# Fitting a nanobody to YtmI

A protein surface that mixes oily and charged groups poses an awkward chemical problem. Covering rings and hydrocarbon chains can favor binding, but every polar group stripped of water needs a new partner. The site considered here, on the putative N-acetyltransferase YtmI from Bacillales, was such a mixture, and the binder was a 117-residue nanobody. All structures and binding changes below are a computational model's predictions, not observations.

Target sequence: MGKLAFYQATEDNVSEIKELTLKAYASIRDLGIHFAAATADDALVKKNINENICFYMKDEDATVATASIRMPWSPHHGPYEIPHIWWVAVDPQYKRKGYASKILDFVEQDYLAHQLHCPSVSLGTAKEHPWLADMYIKRGYQPVGEADLGKGHQTVYLEKLLLGTEYKKR

Starting nanobody: EVQLVESGGGLVQPGGSLRLSCVGSGRIISTYATGWYRQAPGQEPEFLARIFRNGLTPYADSVKGRFTISRDLAKSTVYLQMDYLKPEDTAVYYCNAYDGRGFRSAWGQGTQVTVSS

Predicted starting complex, target first:
């Protein structure tokens, strides 16, 4: 594994992020799951980059993962008025290299906790795939709610405390 | 419900001063650590300062010496005093509160600060 590097996407990265996203979500489309990022086009990727914080991760020259954060003041913020992670995608060619954990570690700890001093973060995952929620629970997330998004898609929302121990000492 | 409202933004000339207010509902200000953040168009959000329940006040290096965070518990308000303002301080400013219990925090909707001649 080469050295991993993290970058914030700009409009120059629209095609690159789109191709990664579509590759990562191809199996989800085959299962009939409707997830906006799974059918991304140039406009949707550009909107995400411009309205939110979109990170991508490179292993040497390859772009292998992306994850985005909707801040609570974004036009389309998450459901709980806290930072909300969405649009998590990993190139399936690089499965079993832990890239999902690597980019989530960067977003949760290096960026939100350490750089921005954000107290907590939320994300959502498909209720039909309980192993996804289990994965996030193992990362320290806790279920906090559910929503029916009206397109055959039910979402479990989870939240992770990023600064709780430090806050209590202070 | 936990609610925060920022106010006090506006247009100010370089070198000027401005004081922002973050008013919290109920007992948010007395029981939460409150912080300030900002974001300019096309830029990353930036942490500025936090005031903890015990009165400690860490600052980001970019504003240390120019910005001062304080609070008035009787008014349920946290302030950000901004002195020696520069054009690069132009942004929307947001406040945030966190009580260290449960898995929620509160964020305000923002107040615009514009530093321009």
């Amino acid at each position: 594994m080469g050295k991993l590097a993290f970058y914030q996407a700009t409009e120059d990265n629209v095609s690159e992020i789109k191709e990664l996203t579509l590759k990562a979500y191809a199996s989800i489309r085959d299962l009939g799951i409707h997830f906006a990022a799974a059918t991304a086009d140039d406009a949707l990727v550009k909107k995400n980059i411009n309205e939110n914080i979109c990170f991508y991760m490179k292993d040497e020259d390859a772009t292998v993962a992306t994850a985005s954060i909707r801040m609570p003041w974004s036009p389309h913020h998450g459901p709980y008025e806290i930072p909300h992670i969405w649009w998590v995608a990993v190139d399936p060619q690089y499965k079993r290299k832990g890239y999902a954990s690597k980019i989530l570690d960067f977003v949760e700890q290096d960026y939100l906790a350490h750089q921005l001093h954000c107290p907590s973060v939320s994300l959502g995952t498909a209720k039909e795939h309980p192993w996804l929620a289990d994965m996030y629970i193992k990362r320290g997330y806790q279920p906090v709610g559910e929503a029916d998004l009206g397109k055959g898609h039910q979402t479990v929302y989870l939240e992770k405390l990023l600064l709780g121990t430090e806050y209590k000492k202070r | 419900e936990v609610q925060l409202v920022e106010s006090g933004g506006g247009l100010v000339q370089p070198g000027g001063s401005l004081r922002l207010s973050c008013v919290g509902s109920g007992r948010i200000i007395s029981t939460y650590a409150t912080g300030w953040y900002r974001q300019a168009p096309g830029q990353e959000p930036e942490f500025l300062a936090r005031i903890f329940r015990n009165g400690l006040t860490p600052y980001a290096d970019s504003v240390k010496g120019r910005f001062t965070i304080s609070r008035d518990l009787a008014k349920s308000t946290v302030y950000l005093q901004m002195d020696y303002l520069k054009p690069e301080d132009t942004a929307v400013y947001y406040c945030n509160a966190y009580d260290g219990r449960g898995f929620r925090s509160a964020w305000g909707q923002g107040t615009q600060v514009t530093v321009s001649s």

Residues are numbered sequentially along each chain, without an antibody numbering scheme. A script chose the replacements, and each design was built on and compared with the best so far, called the parent.

In the starting model, the nanobody's framework did much of the touching. Its Pro45, Tyr94 and Trp107 lay against the target's Trp73, while its Tyr37 and Phe47 met the target's Leu116 and His117. Among the binding loops, CDR1 and CDR2 reached the target's tail, from Tyr167 to Arg170, and CDR3 rested on its Pro119, Leu161 and Tyr167.

## CDR3 and its surroundings

The first design combined Asp99Arg, Phe103Trp and Ala106Arg in CDR3. Asp99 had grazed the target's Tyr167, Phe103 had grazed its Glu159, and Ala106 had no lasting contact. The prediction was a severe impairment. No reliable binding arrangement emerged, so there were no new contacts to inspect. The added positive charge may have unsettled the loop, but no single replacement could be blamed. The starting nanobody remained the parent.

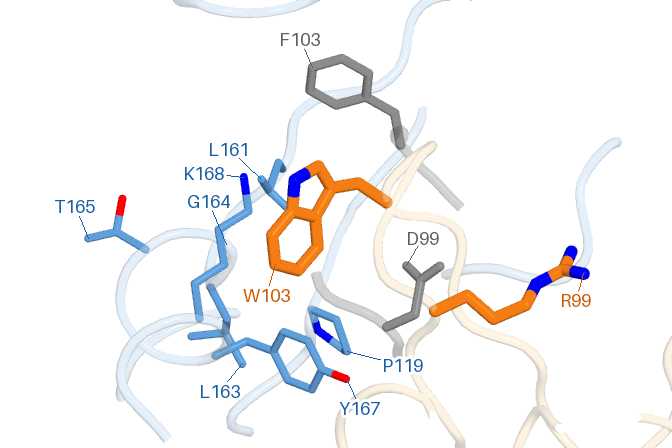
Phe103Trp and Asp99Arg overlaid on the parent's pose near the target's Pro119, Leu161 and Tyr167, with old side chains gray, new ones orange and target residues blue. In every panel, a dashed line is a polar contact in that particular model; the text goes by what most predictions agree on, which may be fewer bonds.

Next came Gly100Asp with Phe103Met. Gly100 had brushed the target's Tyr167 and Lys168, and Phe103 its Glu159. Relative to the parent, predicted affinity was about level. Asp100 only skimmed the target's Leu161 and Lys168, and Met103 stayed at the edge of Glu159, while the binder's Phe52 and Asn54 lost contacts with the target's Arg170. Placing an acid near a lysine had evidently not secured a salt bridge, and the pair was dropped.

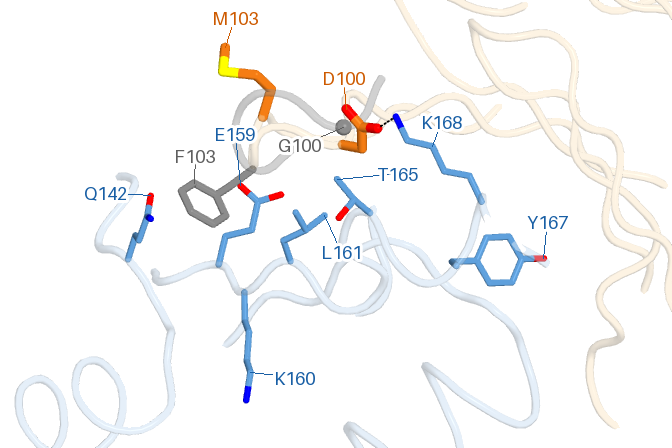
Phe103Met and Gly100Asp near the target's Glu159, Leu161, Tyr167 and Lys168.

Asn96Gly, Asp99Arg and Arg101Glu were then tried together. Asn96 had rested on the target's Pro119, Asp99 had lightly touched its Tyr167, and Arg101 had no regular partner. The calculation suggested better binding, and this became the parent. Neither Gly96 nor Arg99 held a contact, Glu101 merely approached the target's Glu159, and the binder's Tyr37 gained packing against the target's Trp73. These contacts explained little. Glycine's flexibility or the rearranged charges may have let CDR3 settle differently.

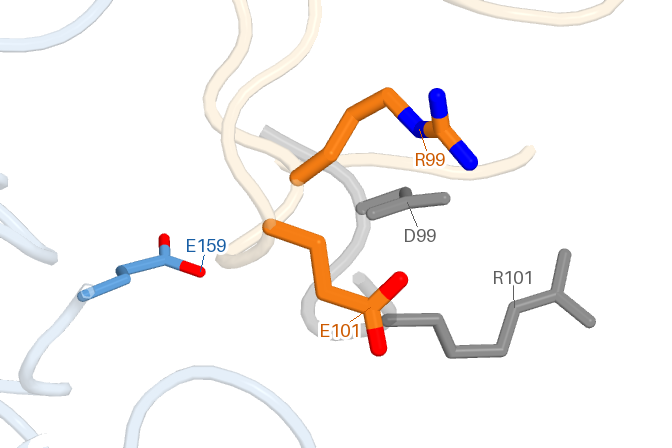
Arg101Glu and Asp99Arg near the target's Glu159, with the old binder overlaid on the new pose.

The following design paired Gly100Asn with Ser105Lys. Gly100 now had no stable contact, and Ser105 just reached the target's Glu81. Much weaker binding was the predicted result, and both were discarded. The model could not place the nanobody with confidence. A lysine near a glutamate looks attractive, but the extra bulk at either position may have disturbed the loop's shape.

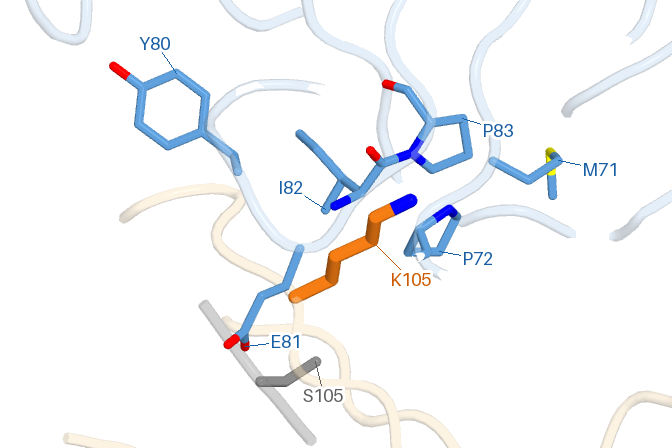
Ser105Lys overlaid on the parent's pose near the target's Tyr80, Glu81 and Ile82.

Thr57Ile in CDR2 came with Glu101Arg, which restored the original CDR3 residue. Thr57 had stood clear of the target, while Glu101 had skirted its Glu159. Computed affinity fell steeply, leaving the parent in place, and no dependable pose was found. As in the first design, arginines occupied both 99 and 101, so repulsion within the loop was a plausible cause. An effect of Ile57 could not be excluded.

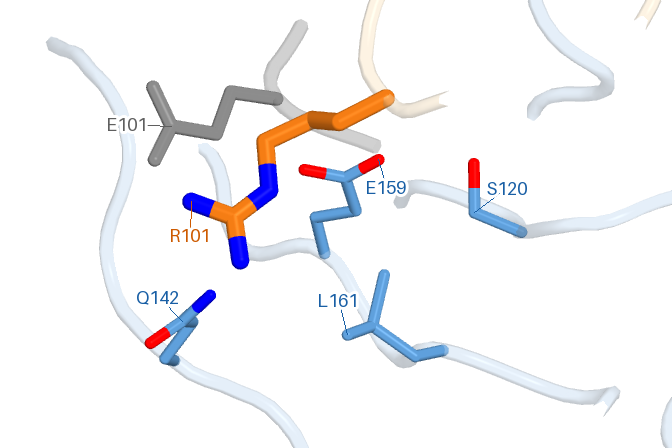
Glu101Arg near the target's Ser120, Gln142, Glu159 and Leu161.

Phe103Trp was then made alone, at a position where phenylalanine had only a glancing contact with the target's Tyr80. The model suggested stronger binding, and the replacement was kept. Trp103 lay against the target's Val144, Glu159, Leu161 and Lys168, and its backbone hydrogen-bonded to Glu159. The larger indole ring probably covered more of this patch, where even the charged residues offer hydrocarbon stems to lean on.

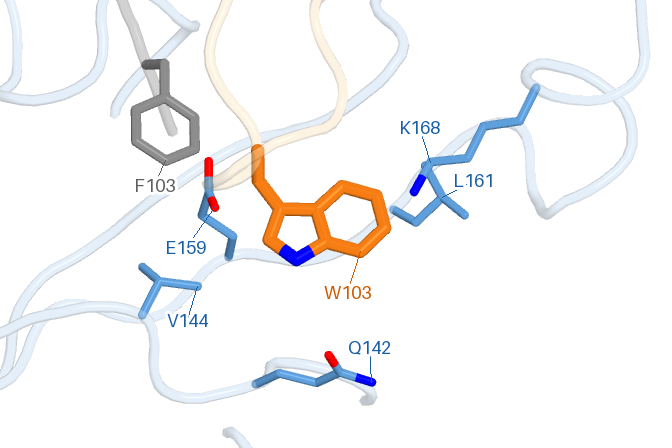
Phe103Trp by the target's Val144, Glu159, Leu161 and Lys168, with the old binder overlaid on the new pose.

## CDR2, His117 and the target's tail

Pro58Glu in CDR2 was combined with Ala106Arg in CDR3. Pro58 had made no sustained contact, and Ala106 had just touched the target's Glu81. The prediction was a large improvement, making this the new parent. Glu58 hydrogen-bonded to the target's His117 and Tyr167 and packed against the histidine. The binder's Arg53 also gained a hydrogen bond to the backbone of the target's Lys169, whereas Arg106 stayed marginal to Glu81.

A carboxylate can accept hydrogen bonds from both histidine and tyrosine, which made Glu58 the likelier contributor, though it was not introduced alone. The parent now also held every replacement from the first design, a reminder that predicted effects depend on the surrounding sequence.

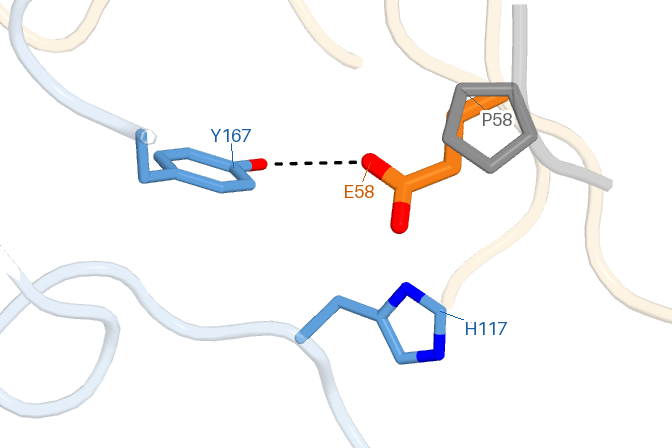
Pro58Glu beside the target's His117 and Tyr167.

The next pair was Thr31Ile in CDR1 and Phe52Pro in CDR2. Thr31 no longer touched the target reliably, but Phe52 lay against its Tyr167 and Arg170. Predicted affinity dropped sharply, and the pair was set aside. Ile31 found no partner, and Pro52 kept only the Arg170 contact. The binder's Arg53 lost its hydrogen bonds to the backbone of the target's Lys168 and Lys169, and Asn54 lost its backbone bond to Arg170. The loop's grip on the tail appeared to have loosened.

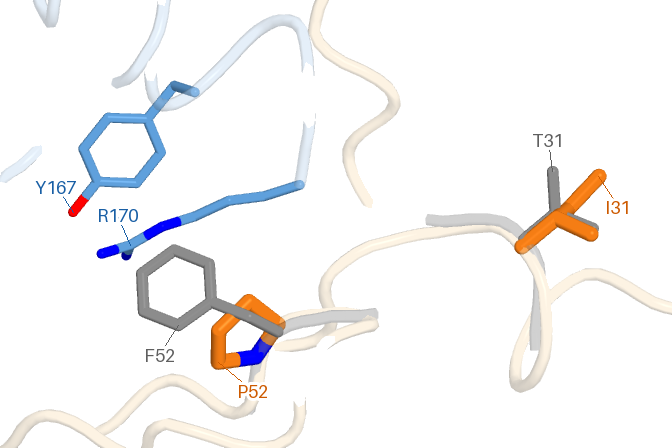
Phe52Pro and Thr31Ile, shown with the target's Tyr167 and Arg170.

Thr31Ile and Phe52Pro were tried again with Gly102Asn, replacing a glycine that had brushed the target's Ser120 and Glu159. The calculation again suggested far poorer binding than the parent's. Asn102 only grazed Glu159, Ile31 remained out of contact, and Pro52 reached just Arg170. The binder's Arg53 lost the same hydrogen bonds, along with its packing on Arg170. Asparagine brought no apparent compensation, and nothing was kept.

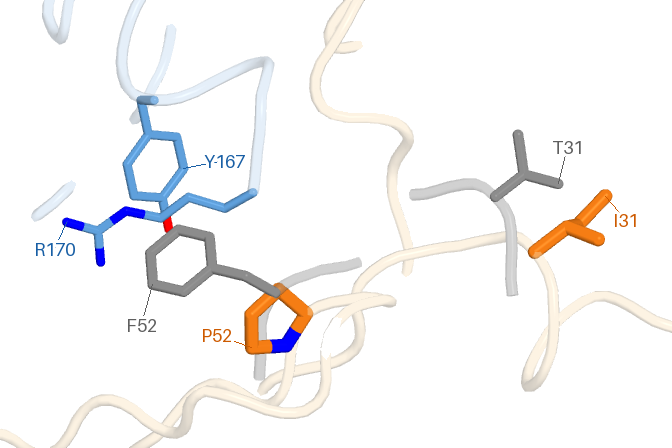
Phe52Pro and Thr31Ile in the design that also carried Gly102Asn, with the target's Tyr167 and Arg170.

Phe52Tyr and Glu58Met altered both the ring resting on the target's Tyr167 and Arg170 and the acid bonded to its His117 and Tyr167. A major impairment was predicted, and the parent stood. The model produced no convincing complex. Methionine could not reproduce a carboxylate's hydrogen bonding, which may have been enough, so this design said little about tyrosine at 52.

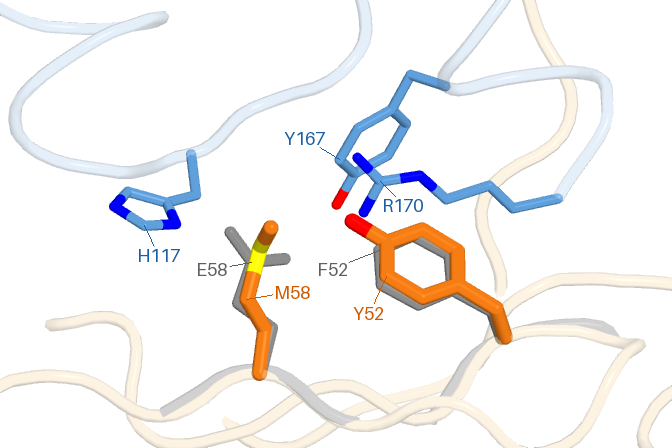
Phe52Tyr and Glu58Met overlaid on the parent's pose near the target's His117, Tyr167 and Arg170.

Phe52Pro by itself then removed the ring from the target's Tyr167 and Arg170. Modelled affinity was lower than the parent's, so phenylalanine stayed. Pro52 again touched only Arg170, and the neighboring Arg53 again lost its hydrogen bonds and packing along the tail. This tied those losses to the proline, which probably both removed an aromatic support and constrained the CDR2 backbone. The decline was smaller than in the designs that included Thr31Ile, for reasons the contacts did not reveal.

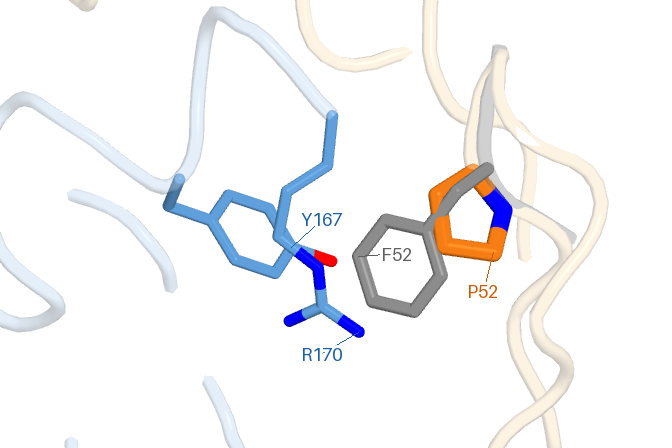
Phe52Pro alone, with the target's Tyr167 and Arg170.

Arg53Lys was paired with Glu58Leu. Arg53 had hydrogen-bonded to the backbone of the target's Lys168, Lys169 and Arg170 and packed on Arg170, while Glu58 had bridged its His117 and Tyr167. The calculation pointed to much weaker binding, and both were rejected. No trustworthy pose remained. Lysine keeps arginine's charge without its broad, branched hydrogen-bonding group, and leucine has no polar tip, so either could have been responsible.

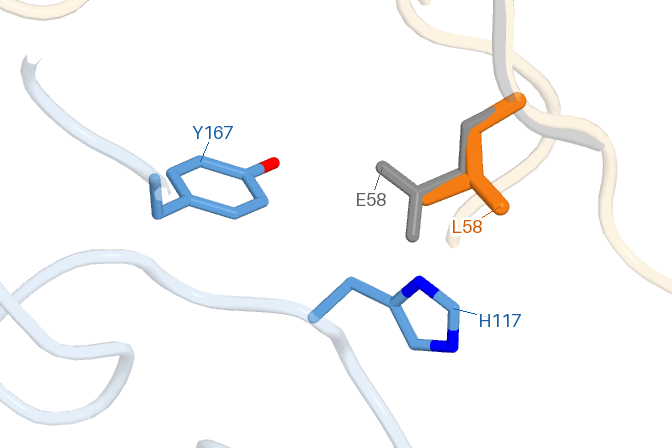
Glu58Leu overlaid on the parent's pose beside the target's His117 and Tyr167.

Glu58Tyr came with Trp103Phe. Glu58 had linked the target's His117 and Tyr167, while Trp103, in this parent's model, rested on the target's Tyr80 instead of its earlier patch. The forecast was a large impairment, and the parent was retained. The nanobody shifted on the target. Tyr58 packed on His117 without the hydrogen bonds, and Phe103 lay on the target's Glu159 and Leu161. Packing seemed a poor substitute for the polar bridge, although giving up tryptophan probably contributed too.

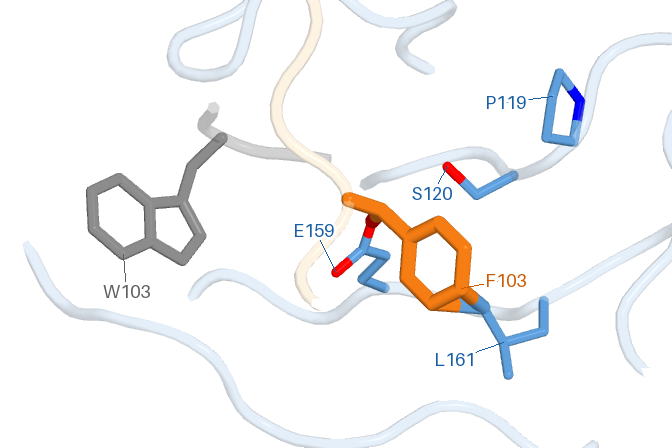
Trp103Phe near the target's Pro119, Ser120, Glu159 and Leu161, with the old binder overlaid on the new pose.

## Around Pro119 and His117

Tyr98Leu replaced a CDR3 ring that sat on the target's Pro119. Predicted affinity went down, and tyrosine was kept. Yet Leu98 touched the target's Pro119, Tyr167 and Lys168, and the binder's Glu58 gained packing on Tyr167. More contacts did not mean a better predicted fit. A flat aromatic face may suit the proline ring better than a branched side chain does.

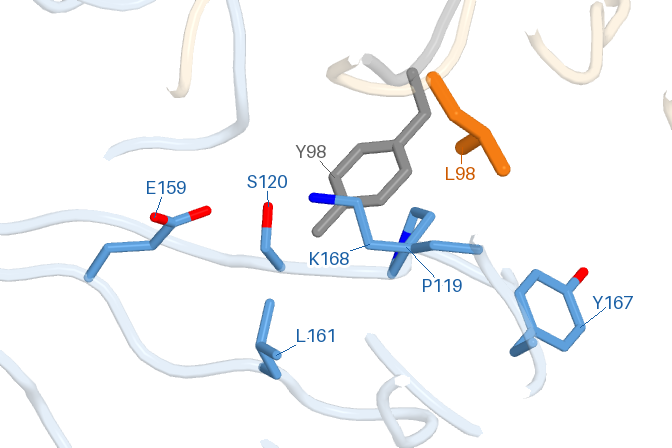
Tyr98Leu among the target's Pro119, Leu161, Tyr167 and Lys168.

Tyr98Leu, again replacing the ring on the target's Pro119, was next joined by Arg50Lys in CDR2. Arg50 had hydrogen-bonded to the backbone of the target's His117 and had both bonded to and packed on its Tyr167. The model suggested far poorer binding, so neither was adopted. The pose moved, leaving Lys50 only loosely near His117, Leu163 and Tyr167, and Leu98 scarcely on Pro119. Framework contacts went too, including the hydrogen bonds from Tyr37 to the target's His117 and from Glu44 to its Gln115. Since Tyr98Leu alone had done less harm, arginine's reach and flat guanidinium group probably helped hold the orientation.

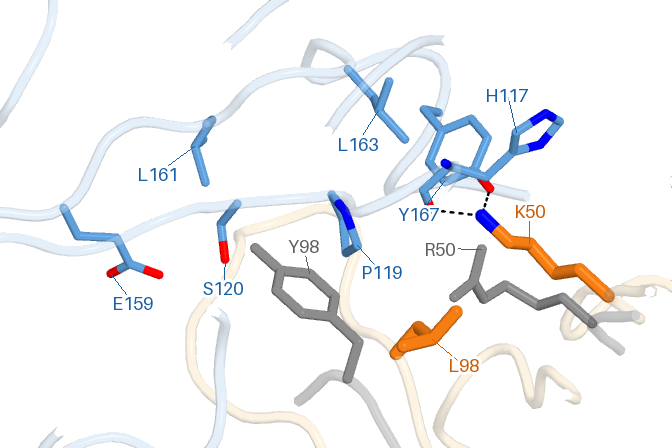
Arg50Lys and Tyr98Leu near the target's His117, Pro119, Leu163 and Tyr167.

Glu58Arg, made alone, reversed the charge of the residue bonded to the target's His117 and Tyr167. The predicted loss of binding was severe, and glutamate stayed. The model no longer settled on a credible complex. Arginine donates hydrogen bonds where glutamate accepts them, and it would have put a positive charge near the binder's Arg50, which engaged the same target residues. Both effects plausibly worked against it.

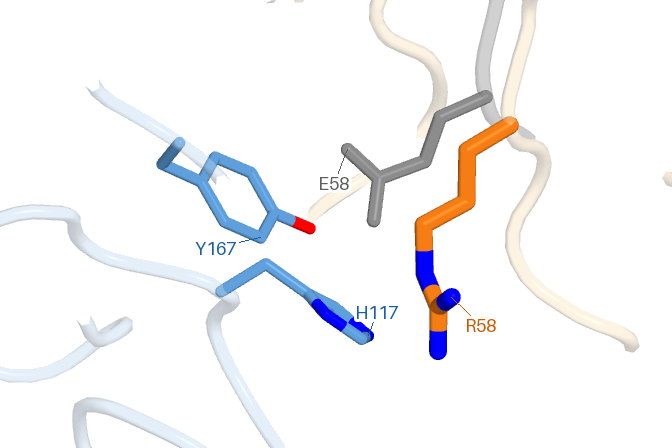
Glu58Arg beside the target's His117 and Tyr167.

Tyr98Phe was combined with Ser105Tyr. Tyr98 had rested on the target's Pro119, and Ser105 had skimmed its Tyr80, Glu81 and Ile82. Computed affinity was reduced, and the parent was unchanged. Phe98 still sat on Pro119, while Tyr105 packed against Glu81, Ile82 and Pro119. The contacts did not account for the decline, which could have come from the missing hydroxyl at 98 or the added bulk at 105.

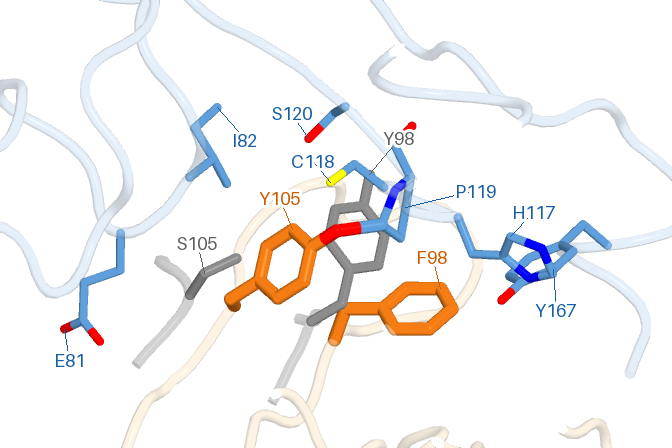
Ser105Tyr and Tyr98Phe near the target's Glu81, Ile82 and Pro119.

## CDR1

Ile28Thr changed a residue with no regular target contact. The calculation suggested essentially unchanged binding, and the replacement was not carried forward. Thr28 also stayed clear of the target, as fits a position outside the interface. Elsewhere, the binder's Trp103 gained a backbone hydrogen bond to the target's Ser120 and packing on Leu161 and Lys168, while its Glu44 lost packing on the target's Gln8.

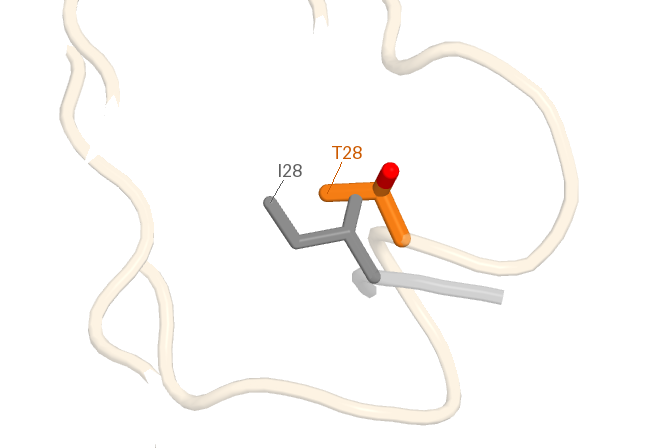
Ile28Thr, with no target residue close enough to be drawn.

## The complete interface

The best design was the parent established by Pro58Glu and Ala106Arg, which also carried Asn96Gly, Asp99Arg, Arg101Glu and Phe103Trp. It was predicted to bind far better than the starting nanobody, with a confidently modelled interface.

Final nanobody: EVQLVESGGGLVQPGGSLRLSCVGSGRIISTYATGWYRQAPGQEPEFLARIFRNGLTEYADSVKGRFTISRDLAKSTVYLQMDYLKPEDTAVYYCGAYRGEGWRSRWGQGTQVTVSS

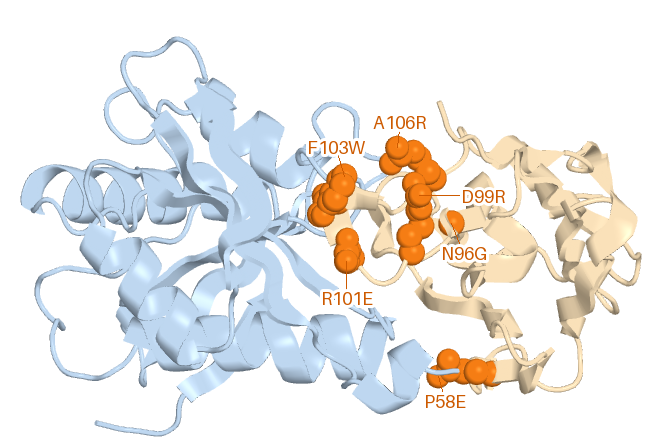
The whole final complex, with the target pale blue, the binder pale orange and side chains that differ from the start shown as orange spheres.

## What the predictions favor for YtmI

The predictions favored a polar network around the target's His117 and Tyr167, supplied by the binder's Arg50 and Glu58. Beside it, they favored an aromatic Phe52 against the target's Tyr167 and Arg170, with Arg53 and Asn54 bonding to the tail's backbone. The framework provided a broad base through Tyr37, Gln39, Glu44, Pro45, Phe47, Tyr94 and Trp107, centered on the target's Trp73 and Leu116, though none of these positions was varied.

In CDR3, the model preferred tyrosine at 98 over the target's Pro119 and a large tryptophan at 103, whose exact partners varied between models. The predictions argued against proline at 52, leucine at 98 and arginine at 58. More tentatively, because these came in combinations, they disfavored uncharged substitutes for Glu58, lysine at 50 or 53, bulky residues at 105, and arginines at both 99 and 101. Overall, they favored preserving well-matched hydrogen bonds over simply adding contacts.